Engineer: The target is a Sce7726 family protein from Paracoccaceae, possibly just one domain: MKQRFYGYGTVFASEVRYGPIDRRADFLVVEESSHAFEIKSDFDSLSRLPDQISDYVCTFDFVSVVTTNRHLGSVRSIVPPKVGLNVLSKGELTQVRQPKRFARLSKVHLAMGCDKGGLLQHVPNARSSSSLRDLQIAAIKVLSATELRTVFLNGLRERYKRSSEAFLAETDGKLNREDLLLLRRVAKIAA

The starting design is a 65-residue minibinder: RRSRRDRRRRRRRRRRRRKRRIIYLLLTVLVLLKQERNAGDSSSSRRDRRIIRRLLRRLLRLLAA

Predicted starting complex, target first:
């Protein structure tokens, strides 16, 4: 069976660690480009959002915030215009502003997201005995941001490919009544 | 009259629309789960992450049909 799955190029994950200091992307989608999403529900504070967005835009090609009517005005005033905006209202998710590509990503942010295997394949003269930290430092010196972006995205695709495929293929049995109630709150998007 | 190229383009558009719907539904579920769990956040709990994934699997499977 193993061939390019149409839609395979899409991997996704939640709570993805990235960047130099304990950052986690709430949701991440990777196709040809990466797209990270920050979720601000009704009860979330916006106090950390400016710093969160600053790190997101150094790491990912596209960045969007997903929020609610309560926070939309404040989020719009906080985030740069290239950051996408999406609002959940009455069970329907609507894109309010389309994200635009962030073309100048940070080598430091990208390298810190790479795993050892990816760096070994791309850093010249890399030795398998080198620590991850040493490989990251070397990669920042010798690879372009474009090359580091490629290593970063390939690592994400490999890391999340199996879980994304299993998630789409898994059978859990029939939906129960509680699941259907939850689904009714979100089903307008699927129709 | 439709060519092979036209059929390939139509198939690609359908697949893109389906992927976008799946992604948006997943985002919708994540927002709702955050609202229902309240601000107590589960950032340090792997059990909470597993619960969220379980719910997403159920909803995504329904939509993939």
């Amino acid at each position: 069976m193993k061939q390019r799955f149409y839609g395979y190029g899409t991997v996704f994950a939640s709570e993805v660690r990235y960047g130099p200091i304990d950052r986690r992307a709430d949701f991440l989608v990777v196709e040809e480009s990466s797209h990270a999403f920050e979720i601000k529900s009704d009860f979330d504070s916006l106090s950390r959002l400016p710093d969160q967005i600053s790190d997101y835009v150094c790491t990912f090609d596209f960045v969007s915030v997903v929020t609610t009517n309560r926070h939309l005005g404040s989020v719009r005033s906080i985030v740069p215009p290239k950051v996408g905006l999406n609002v959940l209202s009455k069970g329907e998710l609507t894109q309010v502003r389309q994200p635009k590509r962030f073309a100048r990503l940070s080598k430091v942010h990208l390298a810190m997201g790479c795993d050892k295997g990816g760096l070994l394949q791309h850093v010249p003269n890399a030795r398998s005995s080198s620590s991850l930290r040493d490989l990251q430092i070397a990669a920042i010196k010798v690879l372009s941001a474009t090359e580091l972006r490629t290593v970063f995205l390939n690592g994400l695709r490999e890391r999340y490919k199996r879980s994304s495929e299993a998630f789409l293929a898994e059978t859990d049995g029939k939906l129960n009544r509680e699941d259907l109630l939850l689904l009714r709150r979100v089903a307008k998007i699927a129709a | 009259r439709r060519s092979r190229r036209d059929r390939r383009r139509r198939r690609r558009r359908r697949r893109r629309r389906r992927k976008r719907r799946i992604i948006y539904l997943l985002l919708t579920v994540l927002v709702l789960l955050k609202q229902e769990r309240n601000a107590g956040d589960s950032s340090s709990s792997r059990r909470d992450r597993r619960i969220i994934r379980r719910l997403l699997r159920r909803l995504l499977r329904l939509l993939a049909a």

Where does it sit?

Analyst: Its first helix lies against the target's strands, on a hydrophobic surface including Phe12, Phe27, Phe37, Ile39, Val66 and Leu88, with Asp26 and Asp44 nearby. Its second helix reaches the target's Asp179. All structures and binding outcomes here are computed, not measured.

Engineer: Take Leu30 to Phe with Lys34 to Arg, in the binder's first helix. Leu30 touches the target's Phe27 and Ile39. Lys34 pairs with target Asp26 and Asp44 and hydrogen-bonds to Ile39's backbone. Bad news for binding?

Analyst: No, the predicted news is neutral, so the starting design remains the incumbent, our best so far. The pose shifts and Phe30 adds target Ser14 and Asp26, while Arg34 keeps only the Asp26 salt bridge. Gains and losses may cancel.

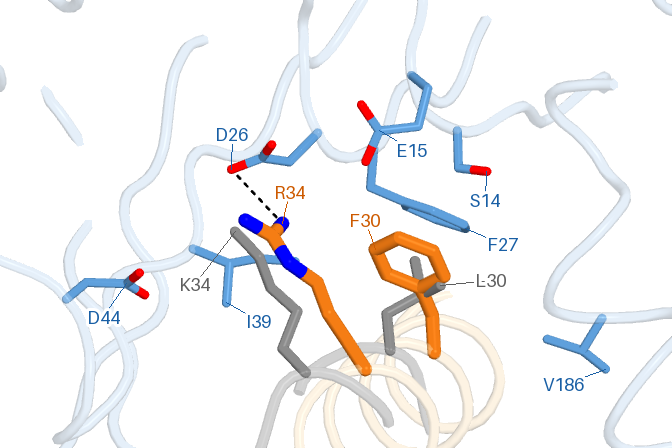
Leu30 to Phe and Lys34 to Arg near target Asp26, Phe27, Ile39 and Asp44, with old side chains gray, new ones orange and target residues blue. Each close-up shows one of several predicted models, with close polar atoms joined by dashes; some don't hold up in repeat predictions, and the text doesn't count them.

Engineer: In the second helix, Arg49 to Gln and Arg58 to Tyr. Arg49 has no steady contact; Arg58 pairs with the target's Asp179. How does this variant rank?

Analyst: Below the incumbent in predicted binding, with no reliable pose. Tyrosine cannot form that salt bridge, a plausible cause, though neither mutation is tested alone.

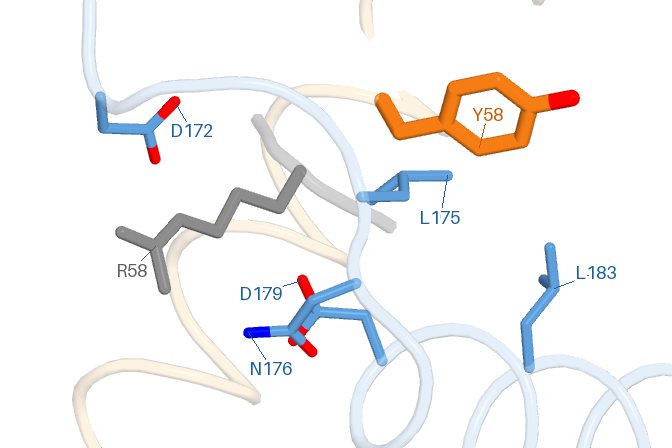
Arg58 to Tyr near target Leu175, Asp179 and Leu183.

Engineer: Gln35 to Lys and Arg61 to Met. Gln35 rests against the target's Ser41, and Arg61 has no consistent partner. Is that a neutral change?

Analyst: No, it's predicted to be detrimental, and the binder's placement becomes uncertain. Lysine may fit poorly beside Ser41, but the contacts don't settle the cause.

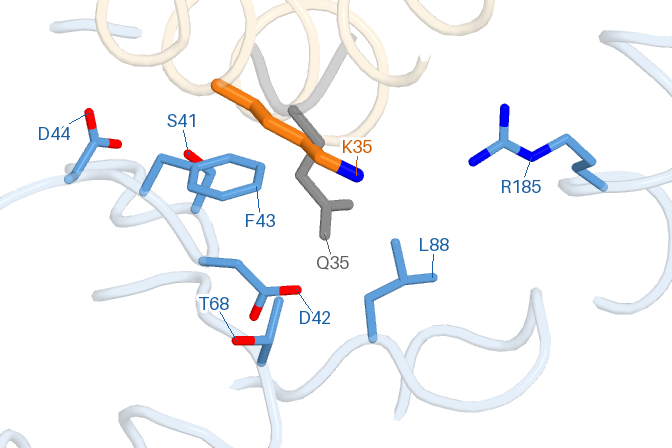
Gln35 to Lys, laid onto the earlier pose, near target Ser41, Asp42 and Phe43.

Engineer: Lys34 to Asp and Arg57 to Gln. Lys34 pairs with those two target aspartates, while Arg57 holds no steady contact. Any binding penalty?

Analyst: Yes, a predicted penalty, and no dependable pose. Asp34 would probably be repelled by target Asp26 and Asp44, whereas arginine kept the positive charge. The mutation at 57 could also contribute.

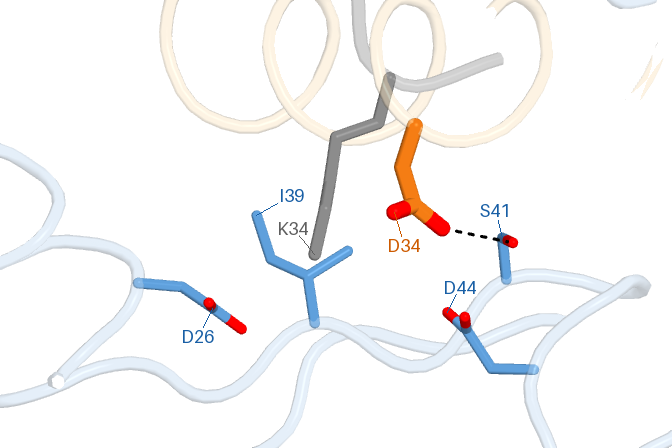
Lys34 to Asp near target Asp26, Ile39 and Asp44.

Engineer: Glu36 to Leu in the first helix, Leu62 to Gln in the second. Neither old residue steadily touches the target. Is the effect on affinity positive, negative or null?

Analyst: Negative in the prediction, with no convincing pose. The contacts don't explain it; perhaps the binder's own helix packing suffers.

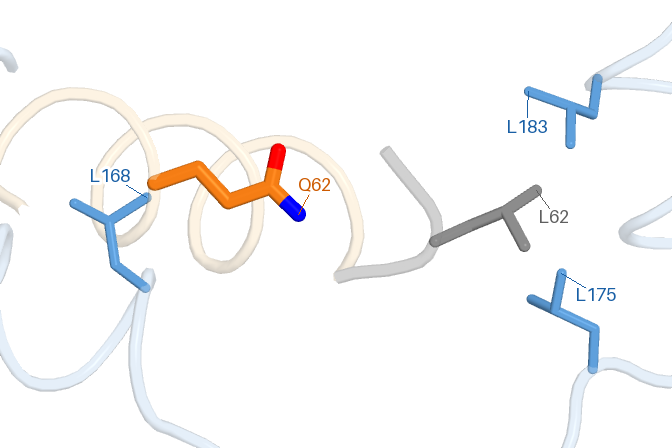
Leu62 to Gln, laid onto the earlier pose, near target Leu168, Leu175 and Leu183.

Engineer: Leu27 to Glu and Arg58 to Glu. Leu27 nestles among the target's Phe27, Phe37, Val66 and Leu93, and Arg58 pairs with its Asp179. Does that spell trouble?

Analyst: Yes, predicted binding suffers badly, and no trustworthy pose emerges. Burying a charge among hydrophobic side chains is costly, and Glu58 would face another acid. Either could be responsible.

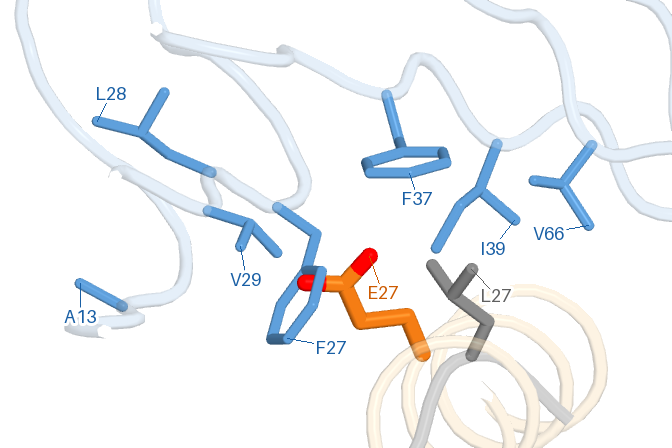
Leu27 to Glu, laid onto the earlier pose, near target Phe27, Phe37 and Val66.

Engineer: Val31 to Leu, alone. This first-helix valine touches the target's Ile39, Val66 and Leu88. Where does it place against the incumbent?

Analyst: Above it in predicted binding, so Leu31 is carried forward. In a shifted pose it keeps target Ile39 and Leu88 and trades Val66 for Ser41, Thr67 and Thr68. The binder's Gln35 also gains a hydrogen bond to the backbone of target Asp42. The longer side chain probably fills this space better.

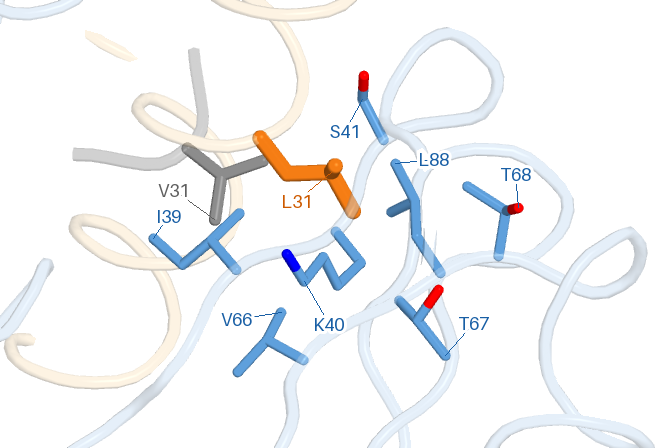
Val31 to Leu among target Ile39, Ser41, Thr67, Thr68 and Leu88.

Engineer: Ile23 to Thr, in the same helix. Ile23 leans on the target's Val29. Neutral for binding?

Analyst: Yes, neutral as modelled, so Ile23 stays. Thr23 touches target Phe37 instead, and the binder's Ile22 picks up target Phe12. Threonine has a similar branched shape, which may be enough here.

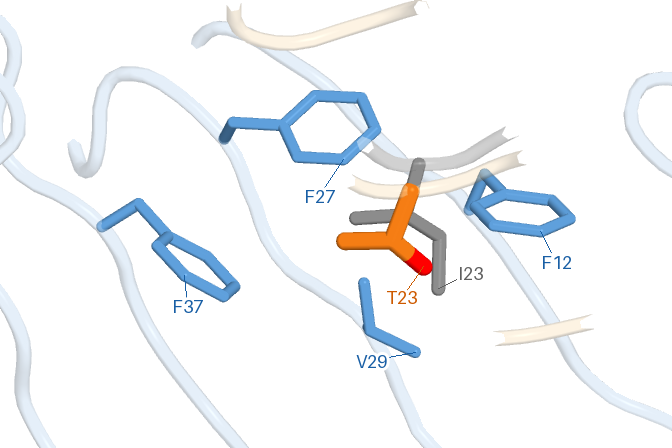
Ile23 to Thr near target Phe12, Phe27, Val29 and Phe37.

Engineer: Asn38 to Gly, late in the first helix, where Asn38 lies against the target's Phe43. Does binding pay a price?

Analyst: None is predicted, and no bonus either, so Asn38 stays. The pose shifts, Gly38 only grazes Phe43, and the binder's Tyr24 gains target Gln95. The asparagine's contact seems dispensable.

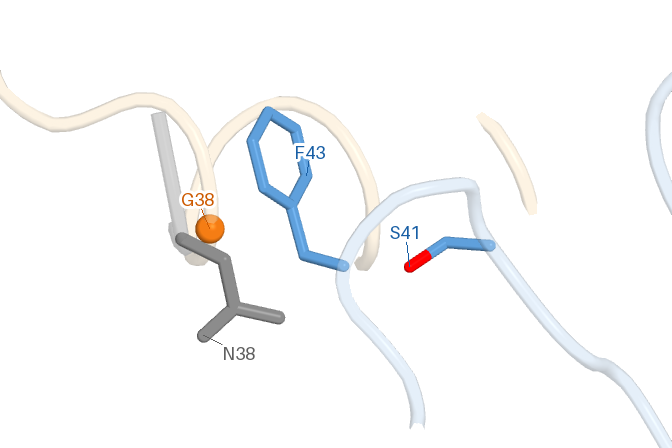
Asn38 to Gly near target Ser41 and Phe43.

Engineer: Leu30 to Met and Ala64 to Ile. Leu30 now touches target Phe27, Ile39 and Val186; Ala64 just brushes target Glu170. Positive, negative or null?

Analyst: Null for predicted affinity, so neither is kept. In a shifted pose, Met30 retains Phe27 and Ile39, Ile64 finds no steady partner, and the binder's Lys34 loses target Asp26. Position 30 appears to accept several hydrophobic shapes.

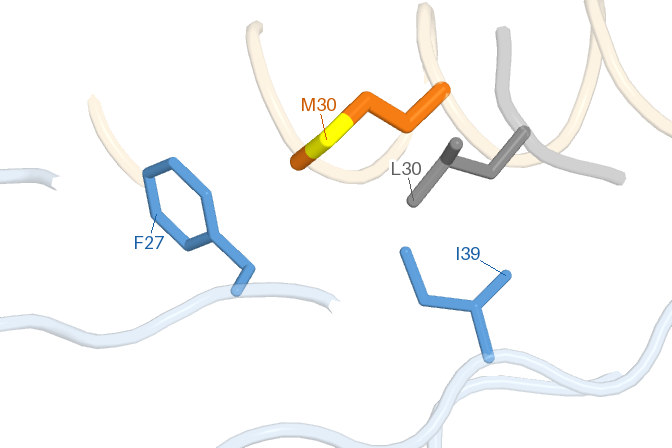
Leu30 to Met, with the old binder laid onto the new pose, beside target Phe27 and Ile39.

Engineer: Arg20 to Asn and Ile23 to Trp. Arg20 hardly reaches the target's Gln95, and Ile23 sits on its Val29. Is this bad for binding?

Analyst: Yes, predicted binding falls sharply, leaving no credible pose. Since the smaller threonine is tolerated at 23, tryptophan may be too bulky against the target's strands, though Asn20 cannot be ruled out.

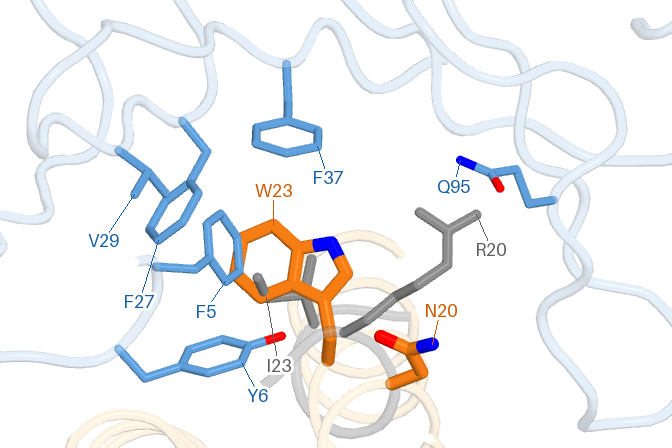
Ile23 to Trp and Arg20 to Asn near target Phe27, Val29, Phe37 and Gln95.

Engineer: Leu60 to Gln and Leu63 to Ile, in the second helix. Leu60 has no steady partner, while Leu63 contacts the target's Phe167 and Leu168. How does the pair rank?

Analyst: Above the incumbent in predicted binding, and both are carried forward. Ile63 keeps the same partners, while Gln60 hydrogen-bonds to the backbone of target Gly173 and Leu175. The pose shifts: the binder's Glu36 gains a salt bridge to target Arg177, and its Lys34 loses Asp26. An amide can bond to a loop's backbone as leucine's side chain cannot, which may help, but the pair shares the credit.

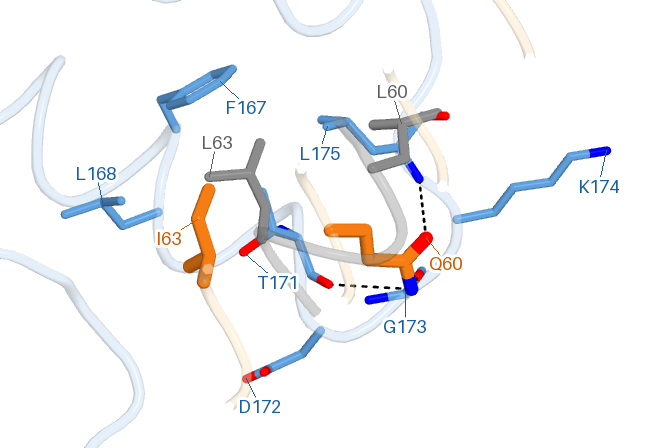
Leu60 to Gln and Leu63 to Ile near target Phe167, Leu168, Gly173 and Leu175.

Engineer: Lys19 to Phe and Leu31 to Tyr. Lys19 hydrogen-bonds to target Thr10 and pairs with target Glu31. Leu31 touches target Ile39, Ser41, Thr67, Thr68 and Leu88. A neutral change?

Analyst: Yes, predicted binding is about the same, and the incumbent stands. Phe19 spreads over target residues including Phe5, Tyr6 and Phe12, and Tyr31 bonds to the backbone of target Asp42. But Lys19's polar bonds go, and binder residues 30, 32 and 35 lose packing, possibly offsetting the gains.

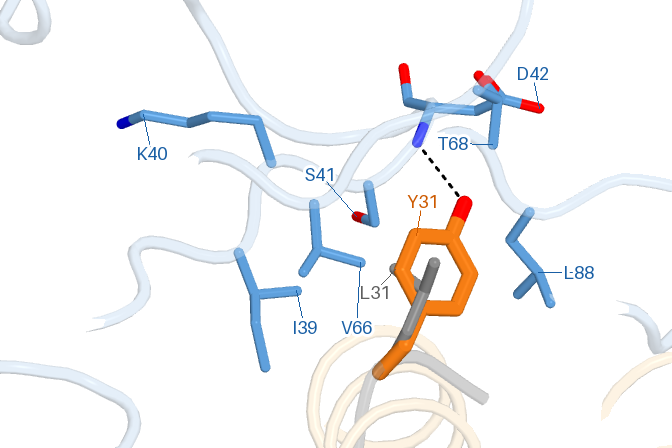
Leu31 to Tyr near target Ile39, Ser41, Asp42, Thr68 and Leu88.

Engineer: Arg12 to Glu, early in the first helix, with no steady target contact. Any penalty?

Analyst: No penalty or bonus is predicted, so Arg12 stays. Glu12 makes no steady contact either, and probably lies too far from the target for the charge reversal to matter.

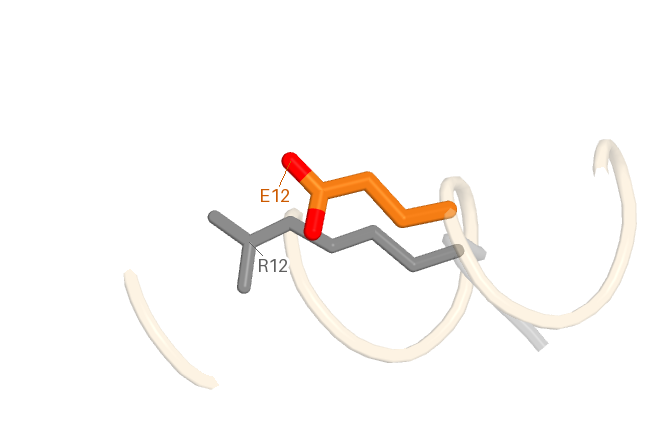
Arg12 to Glu, with no target residue close enough to draw.

Engineer: Arg15 to Tyr and Lys19 to Met. Arg15 has no regular partner, and Lys19 still engages target Thr10 and Glu31. What is the effect on affinity?

Analyst: Positive, by prediction, and both are kept. Tyr15 lies against target Tyr8 and Thr10 and hydrogen-bonds to Thr10's backbone. Met19 touches target Thr10 and Phe12, while the binder's Gln60 loses its bonds to target Gly173 and Leu175. The pair probably helps by extending the packed surface, although the Phe19 variant shows that extra contacts don't guarantee a gain.

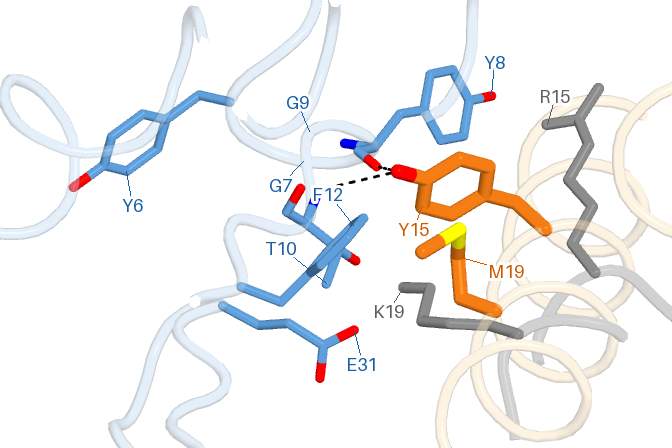
Lys19 to Met and Arg15 to Tyr near target Tyr8, Thr10, Phe12 and Glu31.

Engineer: Which design is best overall?

Analyst: The one carrying Tyr15, Met19, Leu31, Gln60 and Ile63. Its predicted binding is far better than the start's, and its interface is modelled with confidence: RRSRRDRRRRRRRRYRRRMRRIIYLLLTVLLLLKQERNAGDSSSSRRDRRIIRRLLRRLQRLIAA

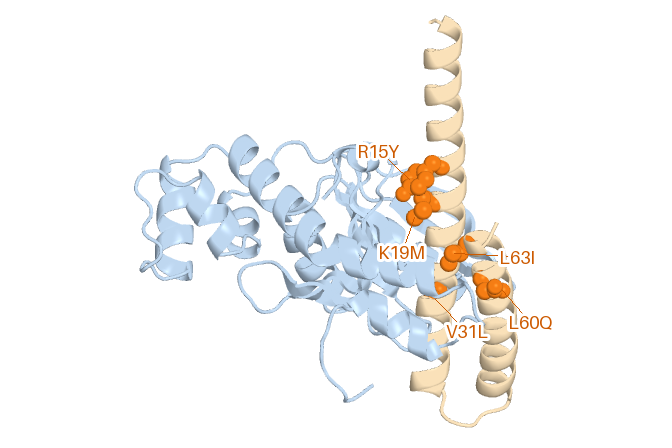
The final complex, with the target pale blue, the binder pale orange and side chains that differ from the start as orange spheres.

Engineer: So what does this target want from a binder?

Analyst: The predictions favor a hydrophobic helix face, binder positions 23, 26, 27, 30 and 31, over the target's Phe12, Phe27, Phe37, Ile39 and Leu88. They favor a modest side chain at 23, leucine at 27, and leucine over valine at 31, with latitude at 30. Tyr15 and Met19 together extend that face toward target Tyr8 and Thr10.

At the rim, they favor a positive charge at binder position 34 near the target's aspartates, and Gln35 beside target Asp42. On the second helix, they favor Gln60, which ends up bonded to the backbone of target Thr171, together with Ile63 against target Phe167 and Leu168.

They argue against acids at binder positions 27, 34 and 58, and against tryptophan at 23, though each of those warnings rests on a variant with two mutations.